Side-chain changes in a minibinder against an Emiliania huxleyi cytidyltransferase-like protein

The target was a cytidyltransferase-like domain-containing protein from Emiliania huxleyi, possibly just one domain of it: MEWPGSSAKKVLVSGCFDLLHSGHVEFFQEAATLGELYVRIGTSDNVQALKGRAPMYSDEERLFMVRQIKGVHNAALSVGSGRFDFVEDAKELRPDIYFVNDDASQLEERMSLFEKARFSRDRSET

The starting design was a 67-residue minibinder: MKRIALMYIFFILSKGGFSRVVFVSEPYEVDLTSKKSRKKAVKVIEKARKVARKKGLRMNIVFVDVN

Computed backbone of the complex, before any changes:
């Protein structure tokens, strides 16, 4: 299977990534086959605000563990808030690929946010 | 102006602590600026999910910028 320009592509994933398990590792490694994998991790404060309960592990713990996973090119805490806390990061990152597992909610809205985030430096404003 | 992404659905066999992509769909064109197009893409995903469940597979959804 061939992908155009895969080595230069930026691949974005987002999530909480609390209590890491093999499913998370498989997901990251699958995403990393498509390019440079950028992970954005929801903060404990944001997860508390959305779900009424903080993650089991701290921001620093979750970030540290994600950074250790083979295939992760870059990981950071999301700077935004709300259901789509990664959007501000994505506007700066301008990812080429948005990689989503099959249980993600609100896929239609996520597609529209990806369009807004994926302005490449080669794009004209017309 | 339209902003087109190619959507691929990856079907994955997971067992024994590792996973392998066993099939990748043909690309499906999504006009990211059109809610109607995005909703059609969701229906494609839902149909694929039924196939994946029947075959005991997981799937990931991949949106690729083609500009």
């Amino acid at each position: 299977m061939e992908w155009p320009g895969s080595s230069a592509k930026k691949v974005l994933v987002s999530g909480c990534f609390d209590l890491l398990h093999s499913g998370h590792v498989e997901f990251f490694q699958e995403a990393a086959t498509l390019g440079e994998l950028y992970v954005r991790i929801g903060t404990s404060d944001n997860v508390q605000a959305l779900k009424g309960r903080a993650p089991m592990y701290s921001d620093e713990e979750r970030l540290f563990m994600v950074r250790q996973i083979k295939g992760v090119h870059n990981a950071a805490l999301s700077v935004g808030s709300g259901r789509f806390d990664f959007v501000e990061d994505a506007k700066e990152l301008r990812p080429d690929i948005y990689f989503v597992n099959d249980d993600a909610s609100q896929l239609e809205e996520r597609m529209s946010l990806f369009e807004k985030a994926r302005f490449s430096r080669d794009r004209s404003e017309t | 102006m339209k902003r087109i992404a190619l959507m691929y659905i990856f079907f994955i066999l997971s067992k024994g602590g590792f996973s392998r992509v066993v099939f990748v769909s043909e690309p499906y064109e999504v006009d990211l600026t059109s809610k109607k197009s995005r909703k059609k893409a969701v229906k494609v995903i839902e149909k694929a999910r039924k196939v994946a469940r029947k075959k005991g597979l997981r799937m990931n959804i991949v949106f690729v910028d083609v500009n």

The site centred on a target strand running from Ile97 to Asn101. The binder's fourth strand lay alongside it, joined by backbone hydrogen bonds that extended from target Asp96 to Asp102. On one side were the target's Phe27, Leu34 and the acidic Glu26 and Glu30. On the other, a target helix presented Leu107, Glu108, Met111, Phe114 and Glu115 to the binder's helix and the loop before it.

Every structure and outcome here is a prediction, with no experimental measurement behind it. Each step altered the working design, meaning the best one so far, and was compared with it. Substitutions always refer to the binder.

The first step was R38H, in the binder's helix, and predicted affinity fell. Arg38 had rested against target Glu108, Met111 and Ser112, making a salt bridge with Glu108 and a hydrogen bond to its backbone. Histidine kept all of this except the salt bridge. Being shorter and mostly uncharged, it may have given up the charge pairing without fitting the surface any better. The change was dropped.

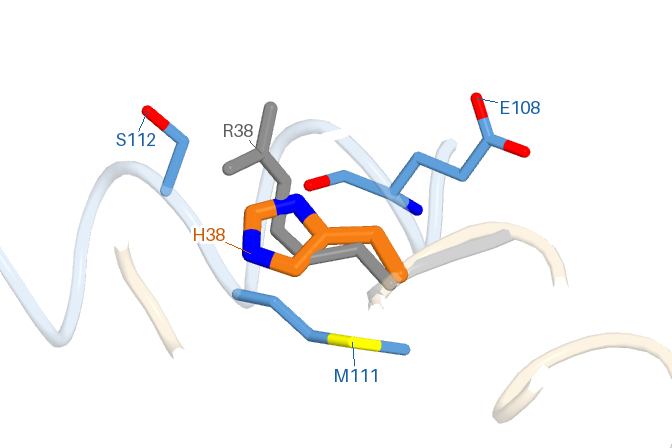
R38H beside target Glu108, Met111 and Ser112, with the old side chain in gray, the new one in orange and target residues in blue. Only one of the repeated predictions is pictured each time, with dashes for its possible hydrogen bonds; a bond that most other predictions lack is treated as absent in the text.

I61S, in the fourth strand, also lowered predicted affinity. Ile61 made a backbone hydrogen bond with target Val100, which serine preserved, and binder Phe10 gained a contact with target Phe99. These contacts do not explain the decline. Serine favors strands less than isoleucine and buries less nonpolar surface, so it may have supported the pairing less well. Ile61 stayed.

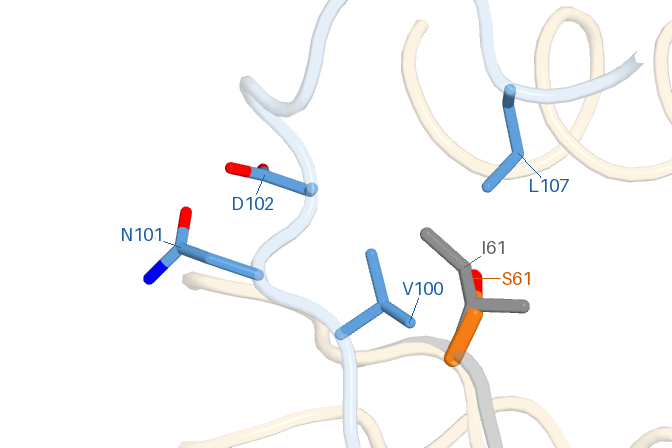
I61S with target Val100, Asn101, Asp102 and Leu107.

A larger residue at the same position, I61F, brought another fall in predicted affinity. The ring added contacts with target Val100, Asn101, Asp102 and Leu107, the backbone bond held, and binder Phe10 again reached Phe99. However, binder Ser19 lost its hydrogen bond to target Glu30, and binder Phe63 left target Phe114. Making room for the ring probably disturbed the fit elsewhere, and it was not kept.

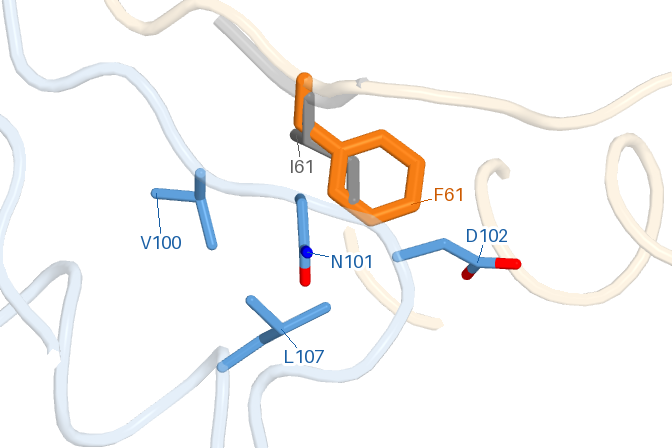
I61F with target Val100, Asn101, Asp102 and Leu107.

With I61W, predicted affinity fell sharply. Where isoleucine had sat in the strand pairing with target Val100, tryptophan left the model without a reliable binding arrangement. Together with the phenylalanine result, this suggested too little room for a rigid aromatic ring. The working design was still the starting one.

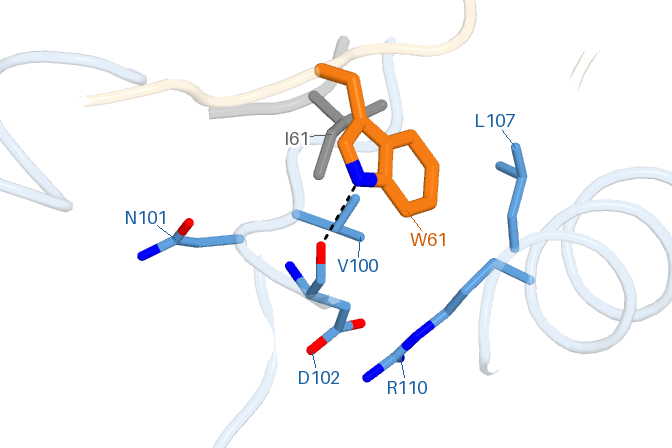
I61W near target Val100, Asn101, Asp102, Leu107 and Arg110.

Next came R38L, and predicted affinity rose. Leucine gave up arginine's salt bridge, its hydrogen bond and its contact with target Ser112, keeping only the packing against Glu108 and Met111. The charge pair was therefore dispensable. A likely reading is that a helix-friendly aliphatic side chain suited methionine and the nonpolar stem of glutamate, a benefit that polar histidine could not offer. Leu38 entered the working design.

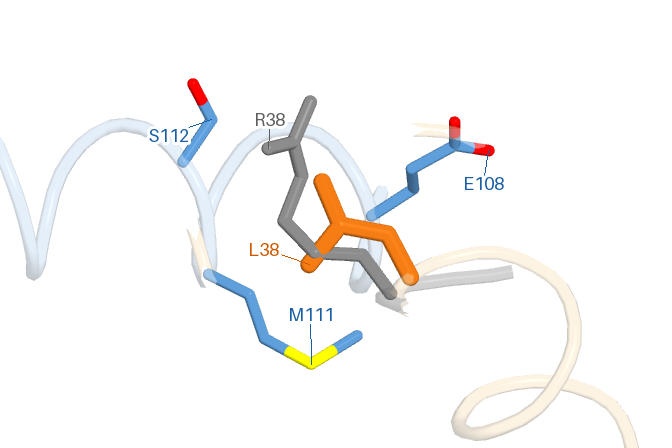
R38L against target Glu108, Met111 and Ser112.

F18D, in a binder loop, caused a large drop in predicted affinity. Both the old and new residues only grazed target Glu26, but binder Ser19 lost its packing against Glu26 and binder Asn60 lost target Phe27. A negative charge near a glutamate may have been unwelcome, and removing the ring may have changed the loop's shape. Phe18 remained.

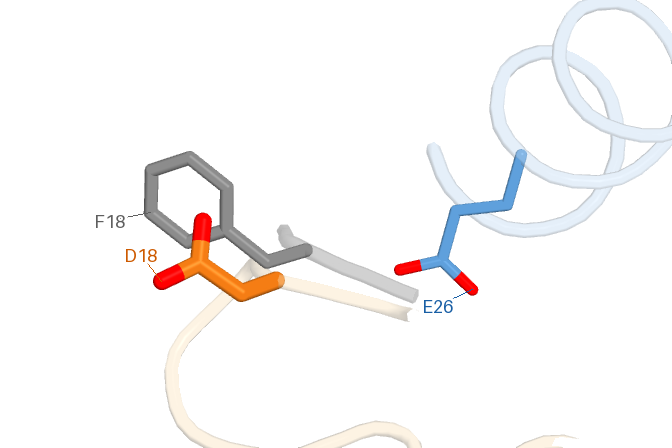
F18D near target Glu26.

Predicted affinity fell with L32I, in the loop before the binder's helix. Leu32 had reached target Met111, Phe114 and Glu115, whereas isoleucine reached only Glu115. Binder Thr33 and Ala41 also lost their contacts with that helix. A new contact from binder Tyr8 to target Trp3 and a salt bridge from binder Arg49 to target Asp102 did not compensate. Branching closer to the backbone apparently suited this patch less well, so leucine was retained.

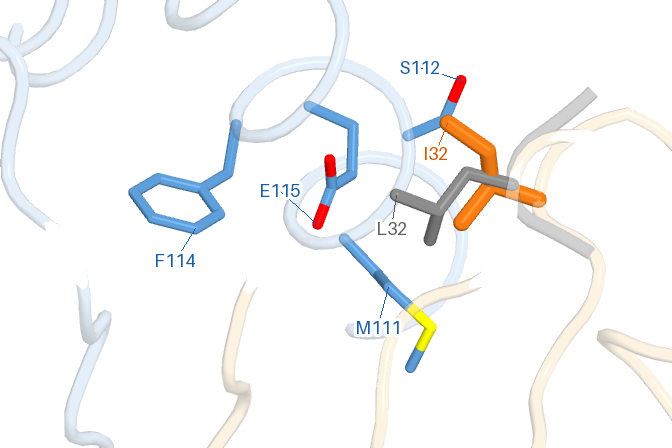
L32I with target Met111, Ser112, Phe114 and Glu115.

The neighbouring substitution T33F sent predicted affinity far down and was discarded. Thr33 had leaned against target Glu115, and with phenylalanine no dependable complex emerged. A large nonpolar ring may have been a poor match for this charged surface or for the loop itself, though there were no trustworthy new contacts to confirm either idea.

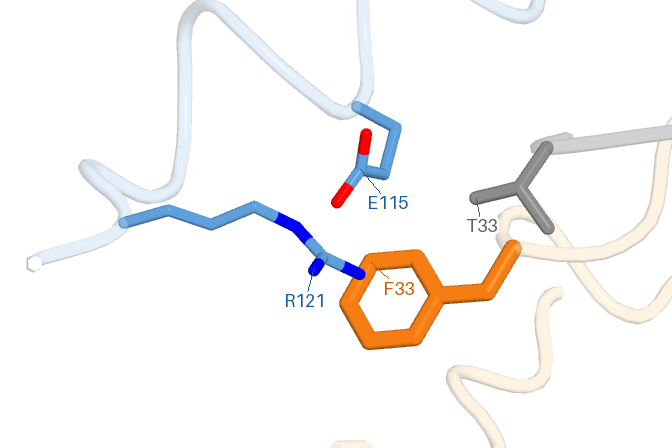
T33F near target Glu115 and Arg121.

F63Y, in the fourth strand, likewise produced a steep fall in predicted affinity. Phe63 made a backbone hydrogen bond with target Tyr98 and set its ring among Tyr98, Val100, Met111 and Phe114. The tyrosine variant could not be placed on the target with confidence. Its extra hydroxyl would need both space and a hydrogen-bond partner, which this nonpolar pocket probably lacked. Phenylalanine stayed.

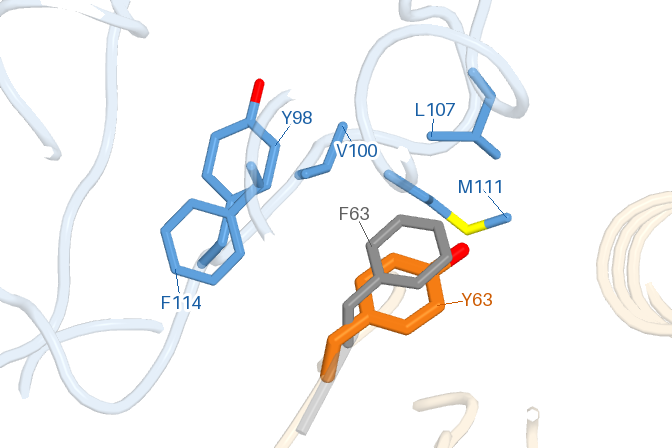
F63Y among target Tyr98, Val100, Leu107, Met111 and Phe114.

For N60L, on the same strand, the loss in predicted affinity was again large. Asn60 had lain against target Phe27 and Phe99 while hydrogen bonding to Glu30, and with leucine the binding mode became uncertain. Leucine is similar in size but has no polar group, so it presumably could not serve aromatic and acidic neighbours at once. It was rejected.

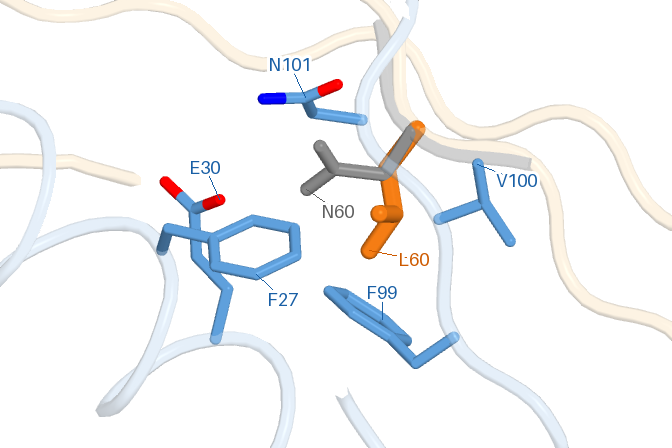
N60L, with the variant laid onto the earlier design's pose, near target Phe27, Glu30 and Phe99.

F18Q returned to the loop beside target Glu26, and predicted affinity fell heavily. Glutamine, like phenylalanine, only brushed Glu26, and binder Val64 picked up target Trp3, so the contacts leave the loss unexplained. Since neutral glutamine fared badly as aspartate had, charge alone was an unlikely cause. The aromatic ring may have helped shape the binder, and it was left in place.

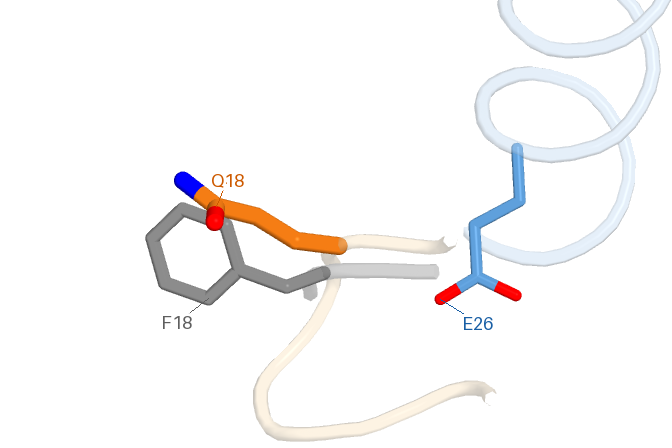
F18Q near target Glu26.

I61L lowered predicted affinity. Leucine kept the backbone bond to target Val100 and touched Asp102 and Leu107, while binder Val62 and Val64 gained contact with target Trp3. As with phenylalanine, added contacts did not bring a better outcome. The position seemed sensitive to side-chain shape as well as size, and the working design kept isoleucine.

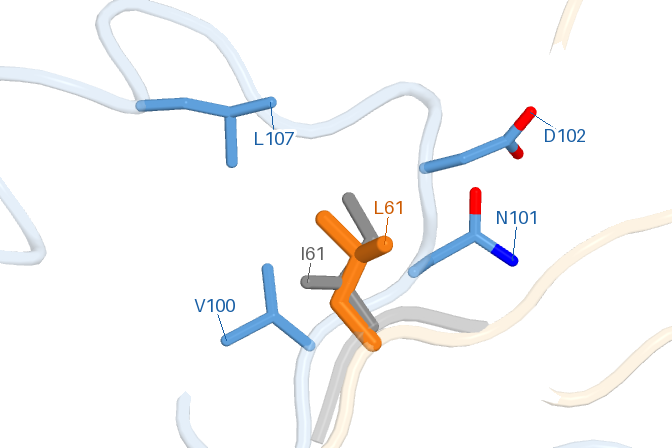
I61L with target Val100, Asn101, Asp102 and Leu107.

After R58L, at the start of the fourth strand, predicted affinity was much lower. Arg58 had formed salt bridges with target Glu26 and Glu30, and the leucine variant yielded no convincing complex. The same exchange had helped at position 38, but that arginine also lay on a methionine. This one faced an acidic pair that probably needed its positive charge, and it was retained.

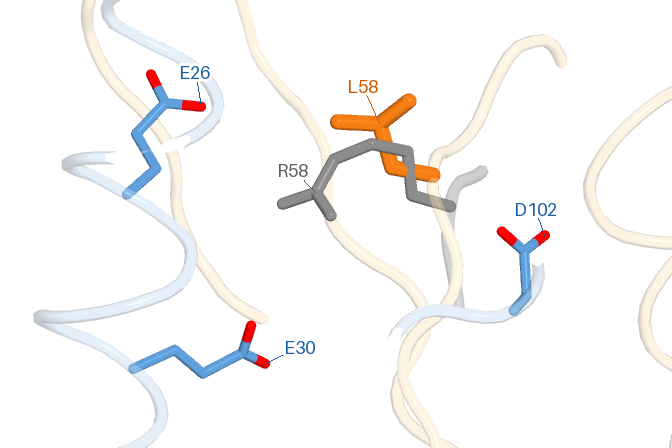
R58L near target Glu26, Glu30 and Asp102.

Toward the strand's other end, D65F raised predicted affinity. In the working design, Asp65 made a backbone hydrogen bond with target Asp96 and touched Phe114 and Ser120. Phenylalanine kept the bond and nestled against Asp96, Tyr98, Phe114 and Arg118. Binder Leu32 also gained target Phe119 and binder Tyr8 gained target Trp3, although binder Thr33 lost Glu115. The ring plausibly extended the aromatic cluster around Phe63 while removing a negative charge near Asp96. It was carried forward.

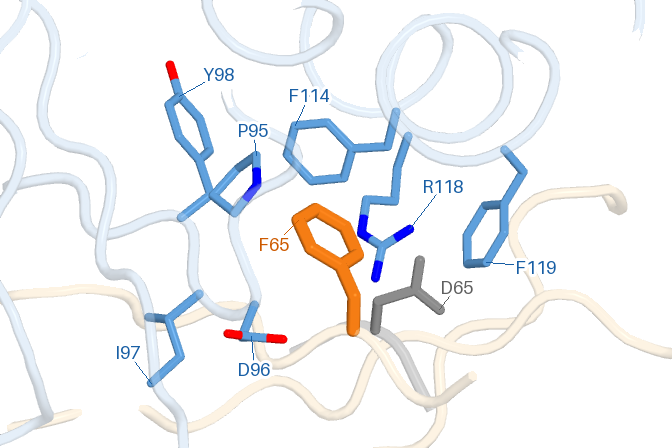
D65F among target Asp96, Tyr98, Phe114, Arg118 and Phe119.

Predicted affinity rose with F10Q, in the binder's first strand. Phe10 had pressed against target Trp3 and Leu34, while glutamine only skimmed Leu34 and Phe99. The contacts offer no clear reason for the gain. A slimmer, flexible side chain may have let the surrounding surfaces settle together. Gln10 joined the working design.

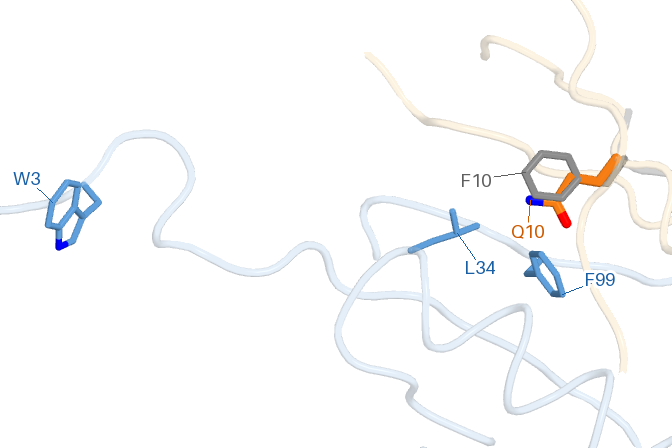
F10Q near target Trp3, Leu34 and Phe99.

The next step combined F18W, L38I and I61M, and predicted affinity rose. Trp18 kept an aromatic ring in the loop, and its backbone, like that of binder Gly17, now hydrogen bonded to target Glu26. Ile38 added target Glu108 to the Met111 and Ser112 that leucine was then touching. Met61 kept the strand bond and the Leu107 contact its predecessor had by this stage, and added packing against Val100, perhaps because an unbranched chain could bend into the space. Binder Val30 gained target Met111 and binder Val42 gained Leu107, while binder Ala41 lost Met111. All three substitutions were kept, but none could be credited individually.

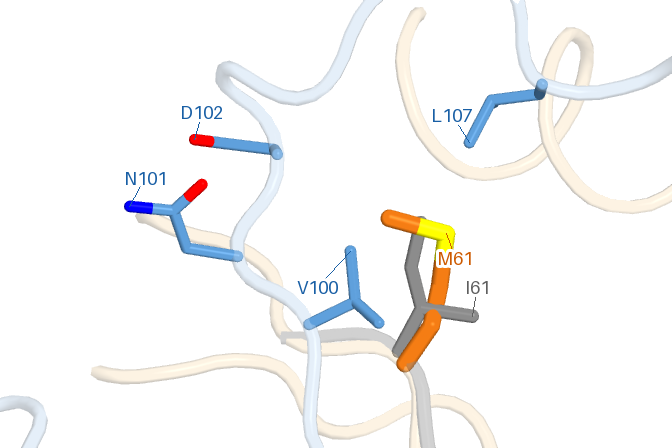
I61M, one of the combined substitutions, with target Val100, Asn101, Asp102 and Leu107.

L32F, N60S and V66I were also made together, and predicted affinity dropped sharply. Phe32 held target Phe114 and Glu115 but lost Phe119. Ser60 kept Phe99 but lost Phe27 and the hydrogen bond to Glu30, probably being too short. Val66, in the fourth strand, had only skirted target Phe119, and isoleucine made no consistent contact. The new contacts from binder Val30 and Val42 disappeared too. The result agreed with the earlier sensitivity of positions 32 and 60, but could not be assigned to any one change. None was kept.

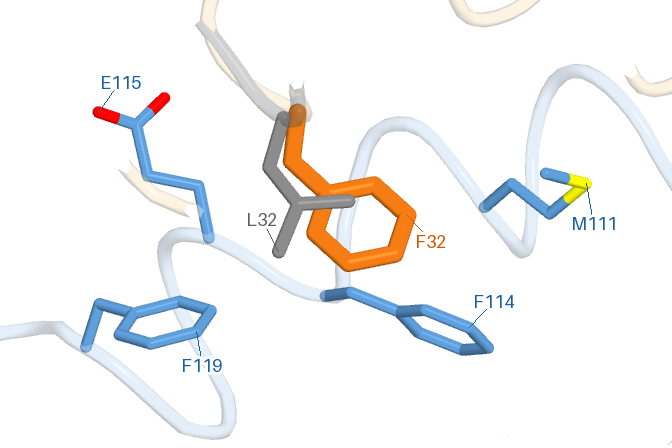
L32F, one of the combined substitutions, with target Met111, Phe114, Glu115 and Phe119.

K39I, in the binder's helix, left predicted affinity about level. Lysine had rested against target Glu108 without a salt bridge, and isoleucine made the same contact. Either hydrocarbon chain seemed adequate, and the working design was unchanged.

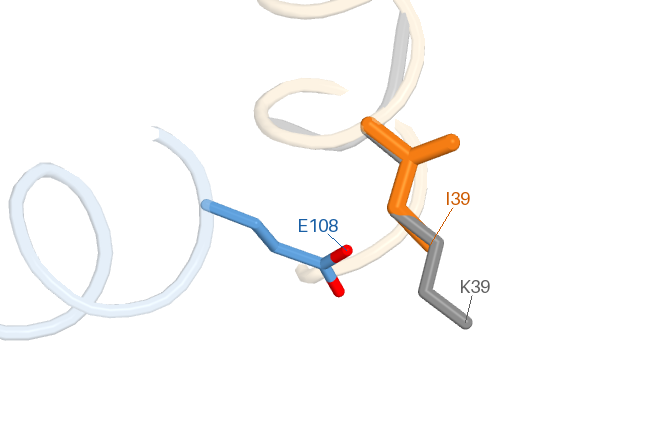
K39I beside target Glu108.

The best design overall carried F10Q, F18W, R38I, I61M and D65F. Its predicted affinity was far above that of the start, and its interface was modelled with confidence.

Final sequence: MKRIALMYIQFILSKGGWSRVVFVSEPYEVDLTSKKSIKKAVKVIEKARKVARKKGLRMNMVFVFVN

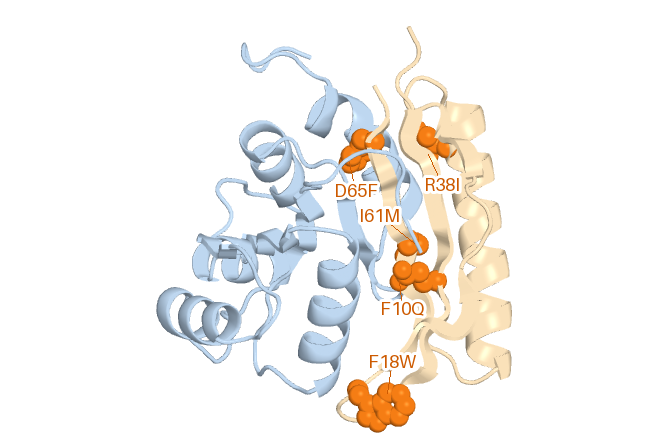
The final complex, with the target in pale blue, the binder in pale orange and side chains that differ from the start as orange spheres.

For this target, the predictions favor a binder strand that pairs with the backbone from Asp96 to Asp102 and carries different chemistry toward each flank. Toward target Tyr98, Met111 and Phe114, they favor phenylalanine at binder positions 63 and 65, leucine at 32 and an aliphatic residue at 38. Position 61 did best with isoleucine or, alongside other changes, methionine. Toward target Glu26 and Glu30, they favor the charge of Arg58, the amide of Asn60 and an aromatic residue in the loop at 18. Position 10 did better with glutamine than phenylalanine, and 39 accepted lysine or isoleucine.

The predictions argue against a hydroxyl on the ring at 63, aromatic bulk at 33 or 61, serine or leucine at 61, isoleucine at 32, histidine at 38, aspartate or glutamine at 18, and leucine in place of the polar groups at 58 and 60.